The target is the bacterial ribonuclease VapC, and the binder is a 79-residue minibinder with three helices.

Target sequence: MTLFVDTTVWYAAADSADRSNARAREILSAGDRLVTTDHVLVECWTLLRARIHRAAAETFWDGLRGGIARIESVGVADLHAAWAIGRAFQHQDFPIVNRTSFAVMERLGVERVASFDNGFAIYRYGPRRARAFRVVR

Starting binder: SVEELKKAMFLLALLIASEMNRSSEENRKIVQNAAQLFRDALESGRDPRNREFWEKKREQFQPEYEKVRAERRKERRRR

Co-folded model of the target and the binder:
């Protein structure tokens, strides 16, 4: 099955000191086809360099370049959708990378997401905003 | 499968990089070895016969990884 992976799971898998490290590694190795975005890549790389060191960030990027996950590009239409999500959810304060992830997941028809970020559990979409993502955590 | 092996090597390389002390010669060598094994896996990743090869490499690498973890634990307890 296809599984979208957000920054929180990538980061936790890459930081041996993260209390969710073992769980993140379990999620990533469960046999799903992994998809993420270029926005998530940049965010996670930046966090790894800042909190651990450059070699950790580069190792993460090497893995994605090697095909560990499909990297979907955030396009202009996705950016427009992410902007509209922000206006629709003014009380939720979703960060931009969360919103571009939501937009890409909707465009690809991907319902399952690996994330420790509660925003993925809160977000609603589809007709009358009745649909929710299936969060793996 | 080759994809499972690539994921396993990727996850191992992430752990090594996270545990490394960049100033230590031994730790830098371990990170370089992990990086090399990862590149070899990427270049060989479509051939199922490479799985046995990478399992042997993993066994070679595991003791070095454990040394890095032990050194990181000592360093974290110091002030």
């Amino acid at each position: 099955m296809t599984l979208f992976v957000d920054t929180t799971v990538w980061y936790a898998a890459a930081d041996s000191a993260d209390r969710s490290n073992a769980r993140a590694r379990e999620i990533l190795s469960a046999g799903d086809r992994l998809v993420t975005t270029d926005h998530v890549l940049v965010e996670c790389w930046t966090l790894l360099r800042a909190r651990i060191h450059r070699a950790a960030a580069e190792t993460f990027w090497d893995g994605l370049r090697g095909g560990i996950a499909r990297i979907e590009s955030v396009g202009v239409a996705d950016l427009h959708a992410a902007w509209a999500i922000g206006r629709a959810f003014q009380h939720q304060d979703f960060p931009i990378v969360n919103r571009t992830s939501f937009a890409v997941m909707e465009r690809l028809g991907v319902e399952r997401v690996a994330s420790f970020d509660n925003g993925f559990a809160i977000y609603r979409y589809g007709p009358r905003r009745a649909r929710a993502f299936r969060v793996v955590r | 499968s080759v994809e499972e092996l690539k994921k396993a090597m990727f996850l191992l390389a992430l752990l090594i990089a996270s545990e490394m002390n960049r100033s230590s010669e031994e730790n830098r060598k371990i990170v370089q070895n992990a990086a090399q094994l990862f590149r070899d896996a990427l270049e060989s990743g479509r051939d199922p016969r490479n799985r046995e090869f990478w399992e042997k490499k993993r066994e070679q690498f595991q003791p070095e990884y454990e040394k890095v973890r032990a050194e990181r634990r000592k360093e974290r307890r110091r002030r």

The site on VapC takes in helical residues from Trp10 to Ser29 and from Ile52 to Gly66, along with nearby loops and the strand residues Arg33 and Leu34. All structures and outcomes here come from computer prediction, and none has been measured in an experiment. Each variant is compared with the reference, the best design up to that point.

Q: The starting binder has no reliable placement on the target, so Glu3 and Leu15, in its first helix, have no defined contacts. What does E3R+L15Q do?

A: The variant is more likely to bind, by the model, and becomes the reference. Gln15 hydrogen-bonds to target Asn21 and Arg25, while Arg3 lies against target Arg33 despite their like charges. An amide plausibly suits the polar patch better than leucine, though the two changes cannot be credited separately.

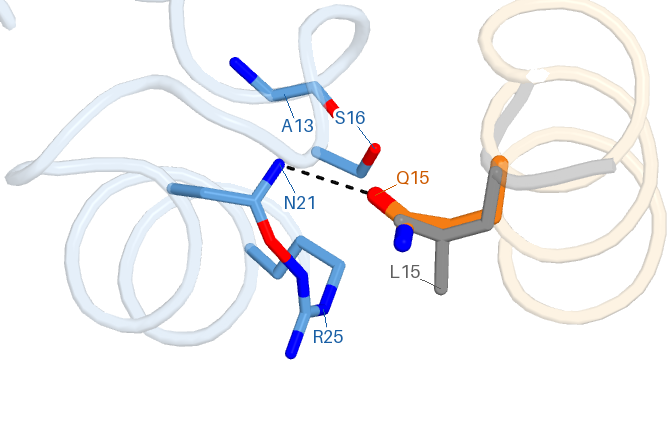
L15Q near target Ser16, Asn21 and Arg25, with the old side chain gray, the new one orange and target residues blue. These views use one predicted model apiece and draw its polar contacts as dashes; the discussion ignores those that don't recur across predictions.

Q: Binder Lys7 hydrogen-bonds to the backbone of target Leu28 and Asp32 and rests on Leu34. What happens with K7Q?

A: It underperforms in silico, and the model can no longer place the binder with confidence. In this setting, lysine's reach and charge may be needed to hold those backbone groups.

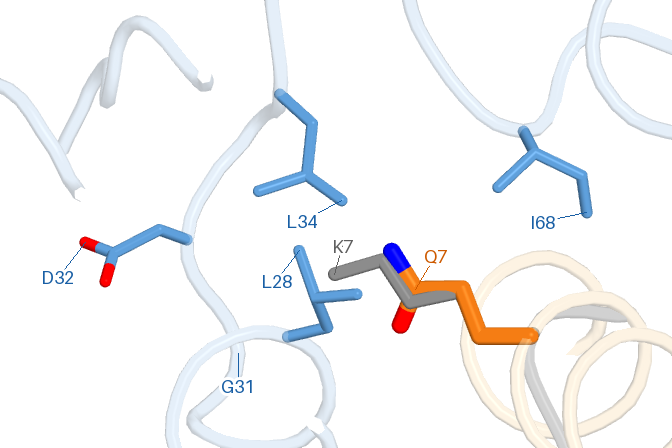
K7Q beside target Leu28, Gly31, Asp32 and Leu34.

Q: Binder Arg22, in the loop after the first helix, makes no lasting contact with the target. How does R22P fare?

A: This change is predicted to stabilize the complex and is kept. Pro22 only grazes target His53. Elsewhere, binder Arg3 gains a hydrogen bond to the backbone of target Gly31, and binder Ser18 loses one to target Ser16. Proline restricts backbone motion, so it may help by stiffening the loop.

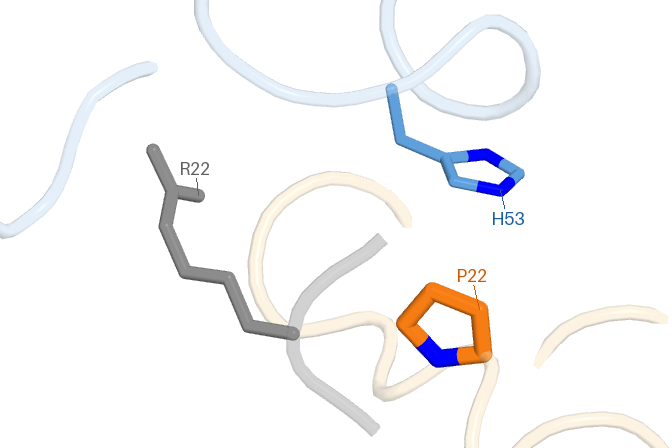
R22P near target His53, with the old binder laid onto the new pose.

Q: Binder Ser18 hydrogen-bonds to the backbone of target Ala14 and touches Ile52. In the second helix, Phe38 covers target Thr59, Asp62 and Gly63, and Leu42 sits on Gly66. What follows from S18Y+F38W+L42K?

A: The combination is predicted to be strongly deleterious, leaving no dependable binding mode. The larger rings may crowd the interface, and lysine brings charge to a nonpolar contact. Any of the three could be responsible.

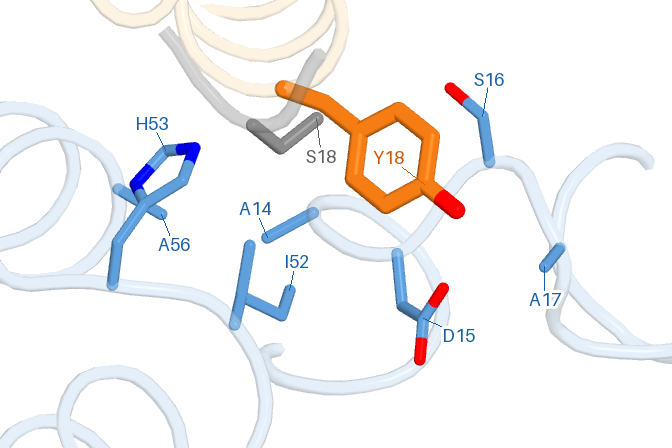
S18Y among target Ala14, Ser16, Ile52 and His53.

Q: Binder Phe10 nestles against target Trp10, Phe60, Gly63 and Ile68, while Val31 in the second helix brushes Ala55. What about F10T+V31M?

A: By the model, this variant is less likely to bind. Thr10 keeps Gly63 and Ile68 but loses the aromatic partners, and Met31 only skims His53 and Ala55. Contacts around binder Ser18 and Met20 also shift. The missing ring is the likeliest cause, although it is not isolated.

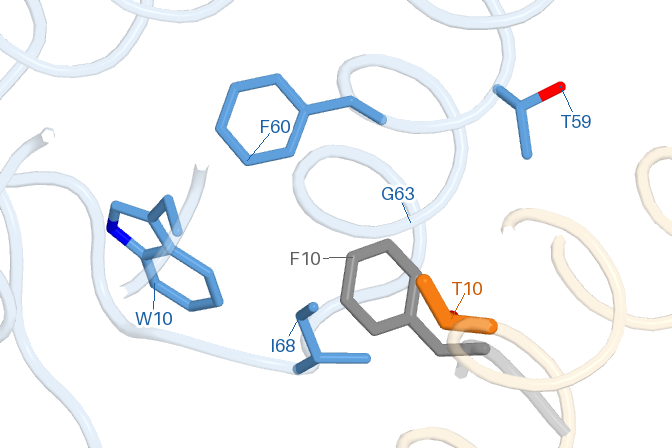
F10T with target Trp10, Phe60, Gly63 and Ile68.

Q: Binder Leu11 lies against target Arg25, with a backbone hydrogen bond to it. Met20 leans on target His53, and Phe38 on Thr59, Asp62 and Gly63. What does L11I+M20F+F38I bring?

A: These changes are predicted to destabilize the complex severely, and its arrangement becomes uncertain. All three positions stay hydrophobic, which suggests that shape matters too. Isoleucine, for example, lacks the flat face of Phe38.

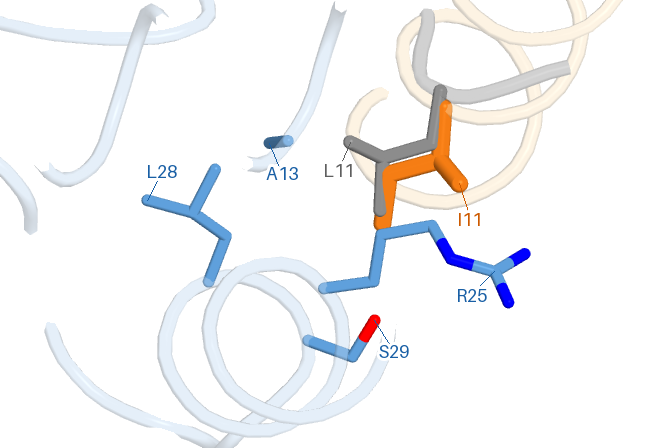
L11I next to target Arg25, Leu28 and Ser29.

Q: Binder Leu14 fits among target Ala14, Ala56, Thr59 and Phe60. Phe38 and Arg39 both contact target Asp62, the arginine through a salt bridge. How does L14E+F38L+R39E compare?

A: It underperforms by a wide margin in silico, with no trustworthy placement. Glu14 would bury a charge, Leu38 would cover less surface, and Glu39 would face another acid. Their separate costs are unknown.

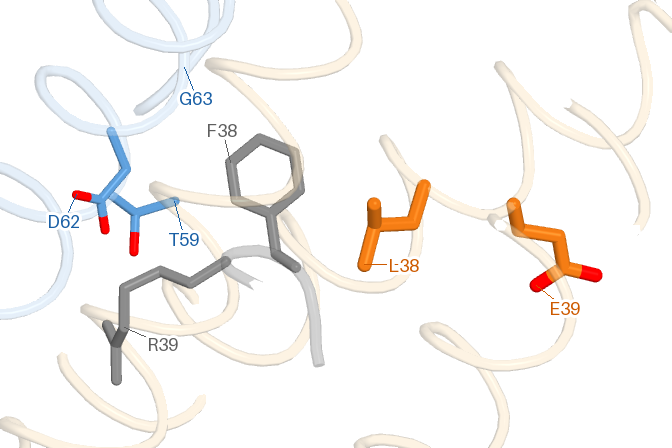
F38L+R39E by target Thr59, Asp62 and Gly63, with the variant laid onto the reference pose.

Q: Binder Leu14 occupies that largely nonpolar patch around target Ala14 and Phe60. What does L14R do alone?

A: It is predicted to be highly damaging, and the binder finds no settled position. Arginine is long and charged, and probably cannot fit or stay hydrated here. Glutamate also accompanied a large loss, so the patch appears to reject either charge.

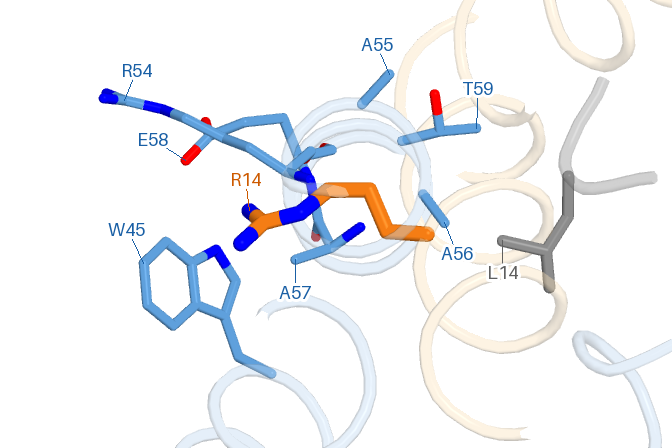
L14R near target Ala55, Ala56 and Thr59, with the variant laid onto the reference pose.

Q: Binder Leu14 and Phe38 both touch target Thr59, with leucine also reaching Phe60 and phenylalanine Gly63. What is the effect of L14I+F38Y?

A: The pair is predicted to be deleterious. Ile14 retains leucine's partners, but Tyr38 loses Thr59. Binder Phe10 also parts from target Trp10, and Met20 from His53, while Ser18 and Glu19 gain contacts with target Ser16. Altered branching or the added hydroxyl may nudge the helices out of their close fit.

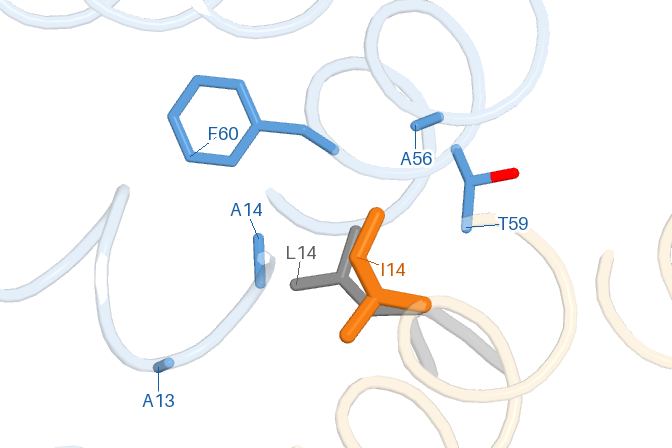
L14I amid target Ala14, Ala56, Thr59 and Phe60.

Q: Binder Ala17 sits against target Ala55 and Ala56. What comes of A17W?

A: The model makes binding much less likely. Trp17 keeps those neighbors and adds a hydrogen bond to Thr59, and a few contacts appear along the first helix. However, binder Met20 loses target His53, and Arg39 loses its packing against Asp62. The large ring probably wedges into a space suited to a methyl group.

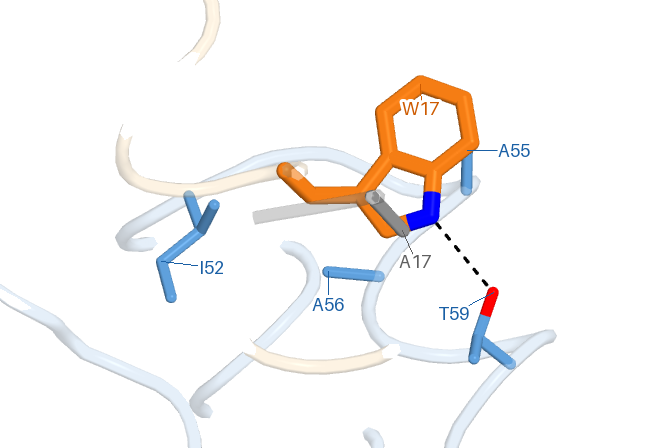
A17W facing target Ile52, Ala55, Ala56 and Thr59.

Q: Binder Gln15 now touches target Arg25 only lightly, and Arg39 forms its salt bridge with Asp62. Where does Q15M+R39Q lead?

A: A less stable complex is predicted. Met15 settles against target Ser16 and Arg25, but Gln39 hardly reaches Asp62, and binder Lys6 loses a hydrogen bond to the backbone of target Gly66. The broken charge pair is a reasonable explanation, though methionine may contribute.

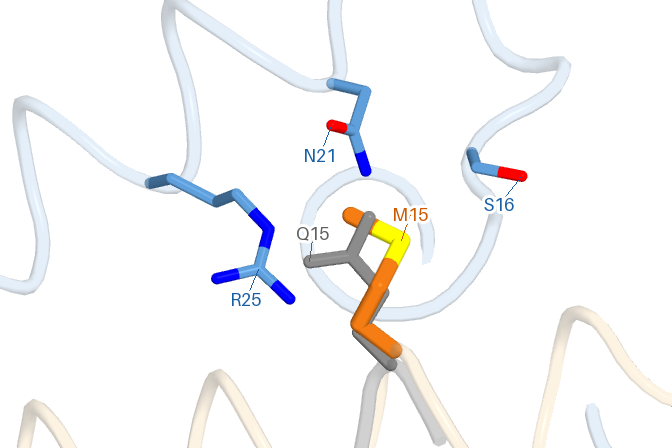
Q15M alongside target Ser16, Asn21 and Arg25.

Q: Binder Phe10 has target Trp10, Phe60, Gly63 and Ile68 as neighbors. What does the model make of F10K?

A: The change is predicted to be severely damaging, and no convincing pose remains. Lysine removes the ring and brings charge into hydrophobic surroundings. Together with the threonine variant, this suggests a need for a large nonpolar side chain.

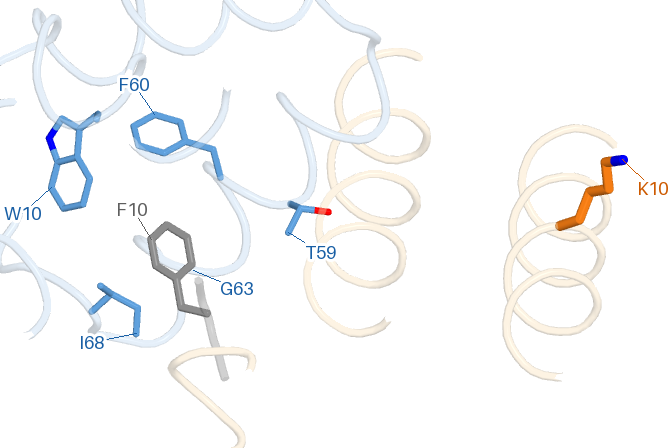
F10K with target Trp10, Phe60 and Ile68, the variant laid onto the reference pose.

Q: Binder Arg3 hydrogen-bonds to the backbone of target Gly31 and lies along Arg33. Glu19 grazes target Ser16, and Phe38 spans Thr59, Asp62 and Gly63. How does R3Q+E19D+F38Y do?

A: In silico, it underperforms the reference. Gln3 bonds instead to the backbone of target Gly67 and Ile68, Asp19 bonds to Ser16, and binder Met20 trades its packing on His53 for a backbone hydrogen bond. Tyr38 again loses Thr59. The new polar contacts may not repay the lost packing.

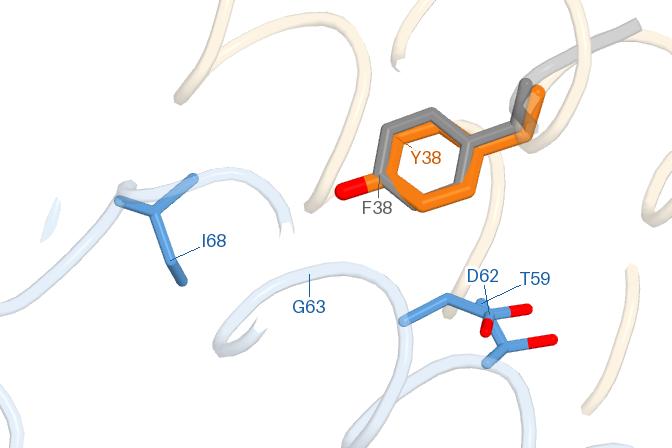
F38Y over target Thr59, Asp62 and Gly63.

Q: Binder Lys7 holds the backbone of target Leu28 and Asp32, and Leu11, one helical turn along, contacts Arg25. What happens with K7Q+L11V?

A: Together they are predicted to be advantageous, and both enter the reference. Gln7 lies against target Leu28, Ser29 and Gly31 and hydrogen-bonds to the backbone of Gly31 and Asp32. Val11 still touches Arg25, while binder Arg3 and Glu4 gain packing on the target's Ala30–Gly31 loop.

The smaller valine may let the helix approach more closely. K7Q alone fared differently, but that variant also lacked Pro22, so valine need not be the whole explanation.

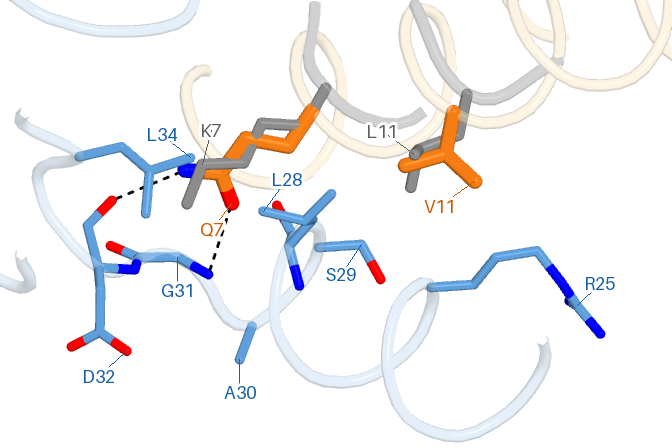
K7Q+L11V along target Arg25, Leu28, Ser29, Gly31 and Asp32.

Q: Binder Lys6 skims target Gly66 and Ile68, and Lys74, in the third helix, has no regular partner on the target. What does K6P+K74R do?

A: Binding becomes less likely, by the model. Pro6 just reaches Ile68, and Arg74 stays out of the interface. Binder Ala17 and Ser18 gain backbone hydrogen bonds to target His53, but Glu4, Ala17 and Phe38 lose some packing. Proline may distort the first helix.

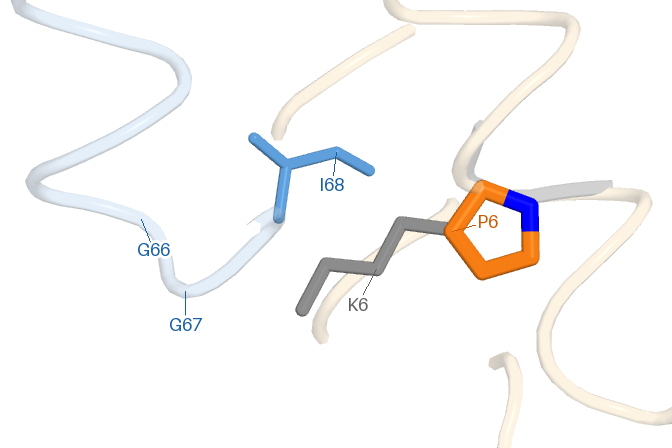
K6P close to target Gly66, Gly67 and Ile68.

Q: Binder Ala8 makes slight contact with target Ser29, while Gln36 and Pro63, in the second and third helices, make no consistent contact. How does A8T+Q36K+P63S fare?

A: It outperforms the reference in silico and replaces it. Thr8 remains marginal, Lys36 and Ser63 remain off the interface, and binder Leu42 loses a contact with target Asp62. The contacts do not explain the gain. Removing a proline could steady the third helix, but that is conjecture.

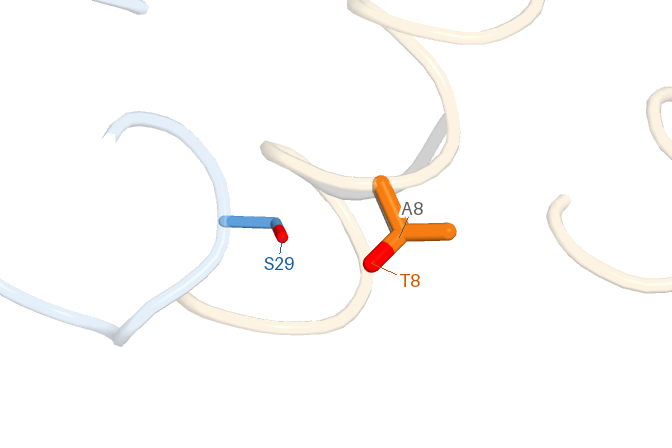
A8T beside target Ser29.

Q: Binder Glu19 lies at the edge of the interface, just touching target Ser16. What follows from E19L?

A: The change is predicted to be deleterious. Leu19 touches Ser16 just as lightly, so the contacts offer no explanation. A polar side chain may simply suit this peripheral position better.

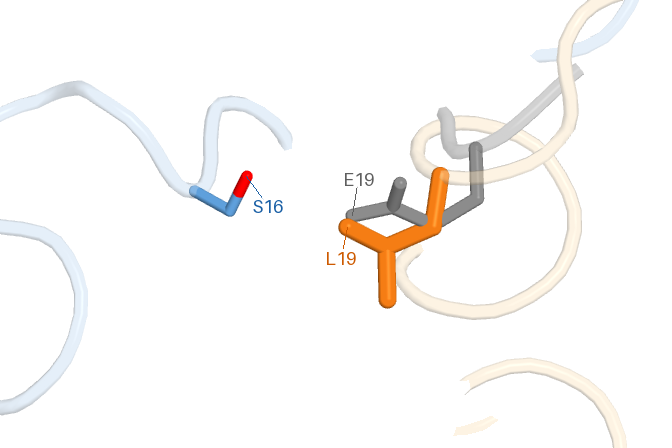
E19L near target Ser16.

Q: Binder Val11 rests on target Arg25, and Pro22 now sits against His53. What does V11L+P22R, a return to the starting residues, do?

A: Marked destabilization of the complex is predicted. Leu11 contacts Arg25 and adds Leu28, but Arg22 leaves His53, and binder Ser18 loses target Ile52. This restores the grouping of Gln7, Leu11 and Arg22 seen with K7Q alone. Glutamine may therefore depend on valine, proline or both.

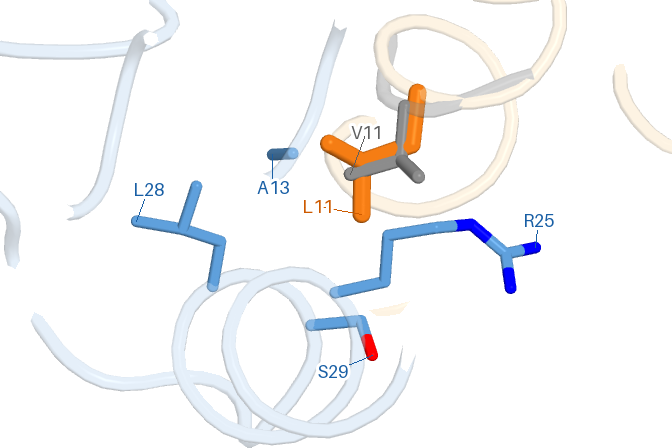
V11L next to target Arg25, Leu28 and Ser29.

Q: Binder Arg3 engages target Gly31 and Arg33, Val11 touches Arg25, and Ala13 brushes Thr59. What is the result of R3E+V11N+A13H?

A: The variant is far less likely to bind, by the model, which cannot position it reliably. Glu3 might seem a good partner for Arg33, but it cannot donate arginine's side-chain hydrogen bonds. Asn11 makes a nonpolar side chain polar, and His13 may crowd Thr59. The cause cannot be assigned to one change.

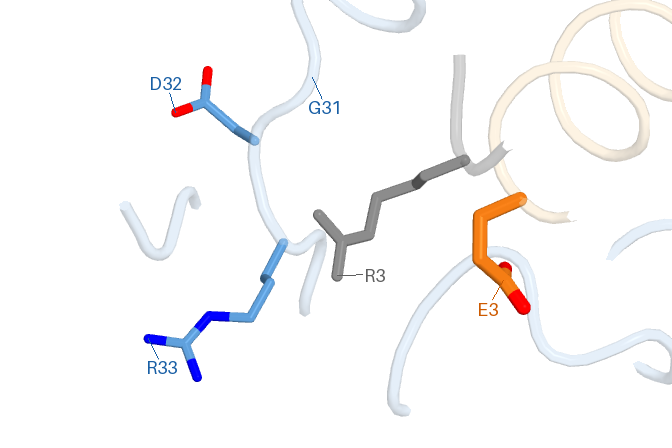
R3E by target Gly31, Asp32 and Arg33.

The best design overall is the reference reached with A8T+Q36K+P63S, which also carries E3R+L15Q, R22P and K7Q+L11V. It is predicted to be far more likely to bind than the start, and its interface is modelled with confidence.

Final binder: SVRELKQTMFVLALQIASEMNPSSEENRKIVQNAAKLFRDALESGRDPRNREFWEKKREQFQSEYEKVRAERRKERRRR

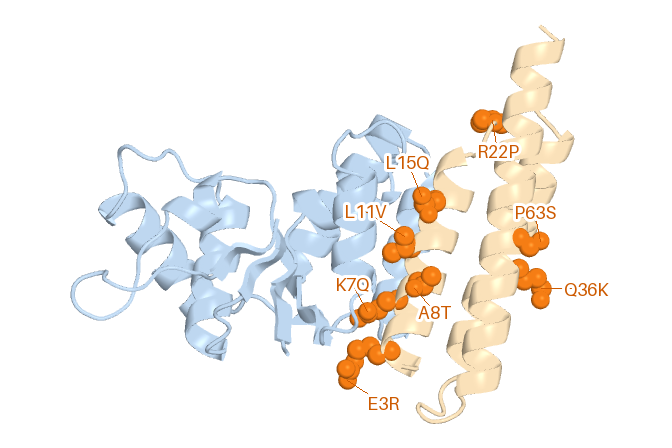
The whole final complex, with the target pale blue, the binder pale orange and side chains that differ from the start as orange spheres.

For this target, the predictions favor a nonpolar center on the binder's first helix: Phe10 against target Trp10, Phe60 and Ile68, Leu14 against target Ala14, Thr59 and Phe60, and a small Ala17 against target Ala55. The second helix adds Phe38 over target Thr59, Asp62 and Gly63, a positive Arg39 paired with Asp62, and a nonpolar Leu42 on Gly66, though these are only ever changed in combinations.

Around that center, they favor hydrogen-bond donors, Arg3 and Gln7, toward the target backbone at Gly31 and Asp32, with compact Val11 and polar Gln15 beside target Arg25. A small polar Ser18 meets target Ala14 and Ile52, while Met20 and Pro22 lie against His53. The predictions argue against charge at binder positions 10 and 14, bulk at 17, leucine at 19 and probably proline at 6, and against trading close packing for extra hydrogen bonds.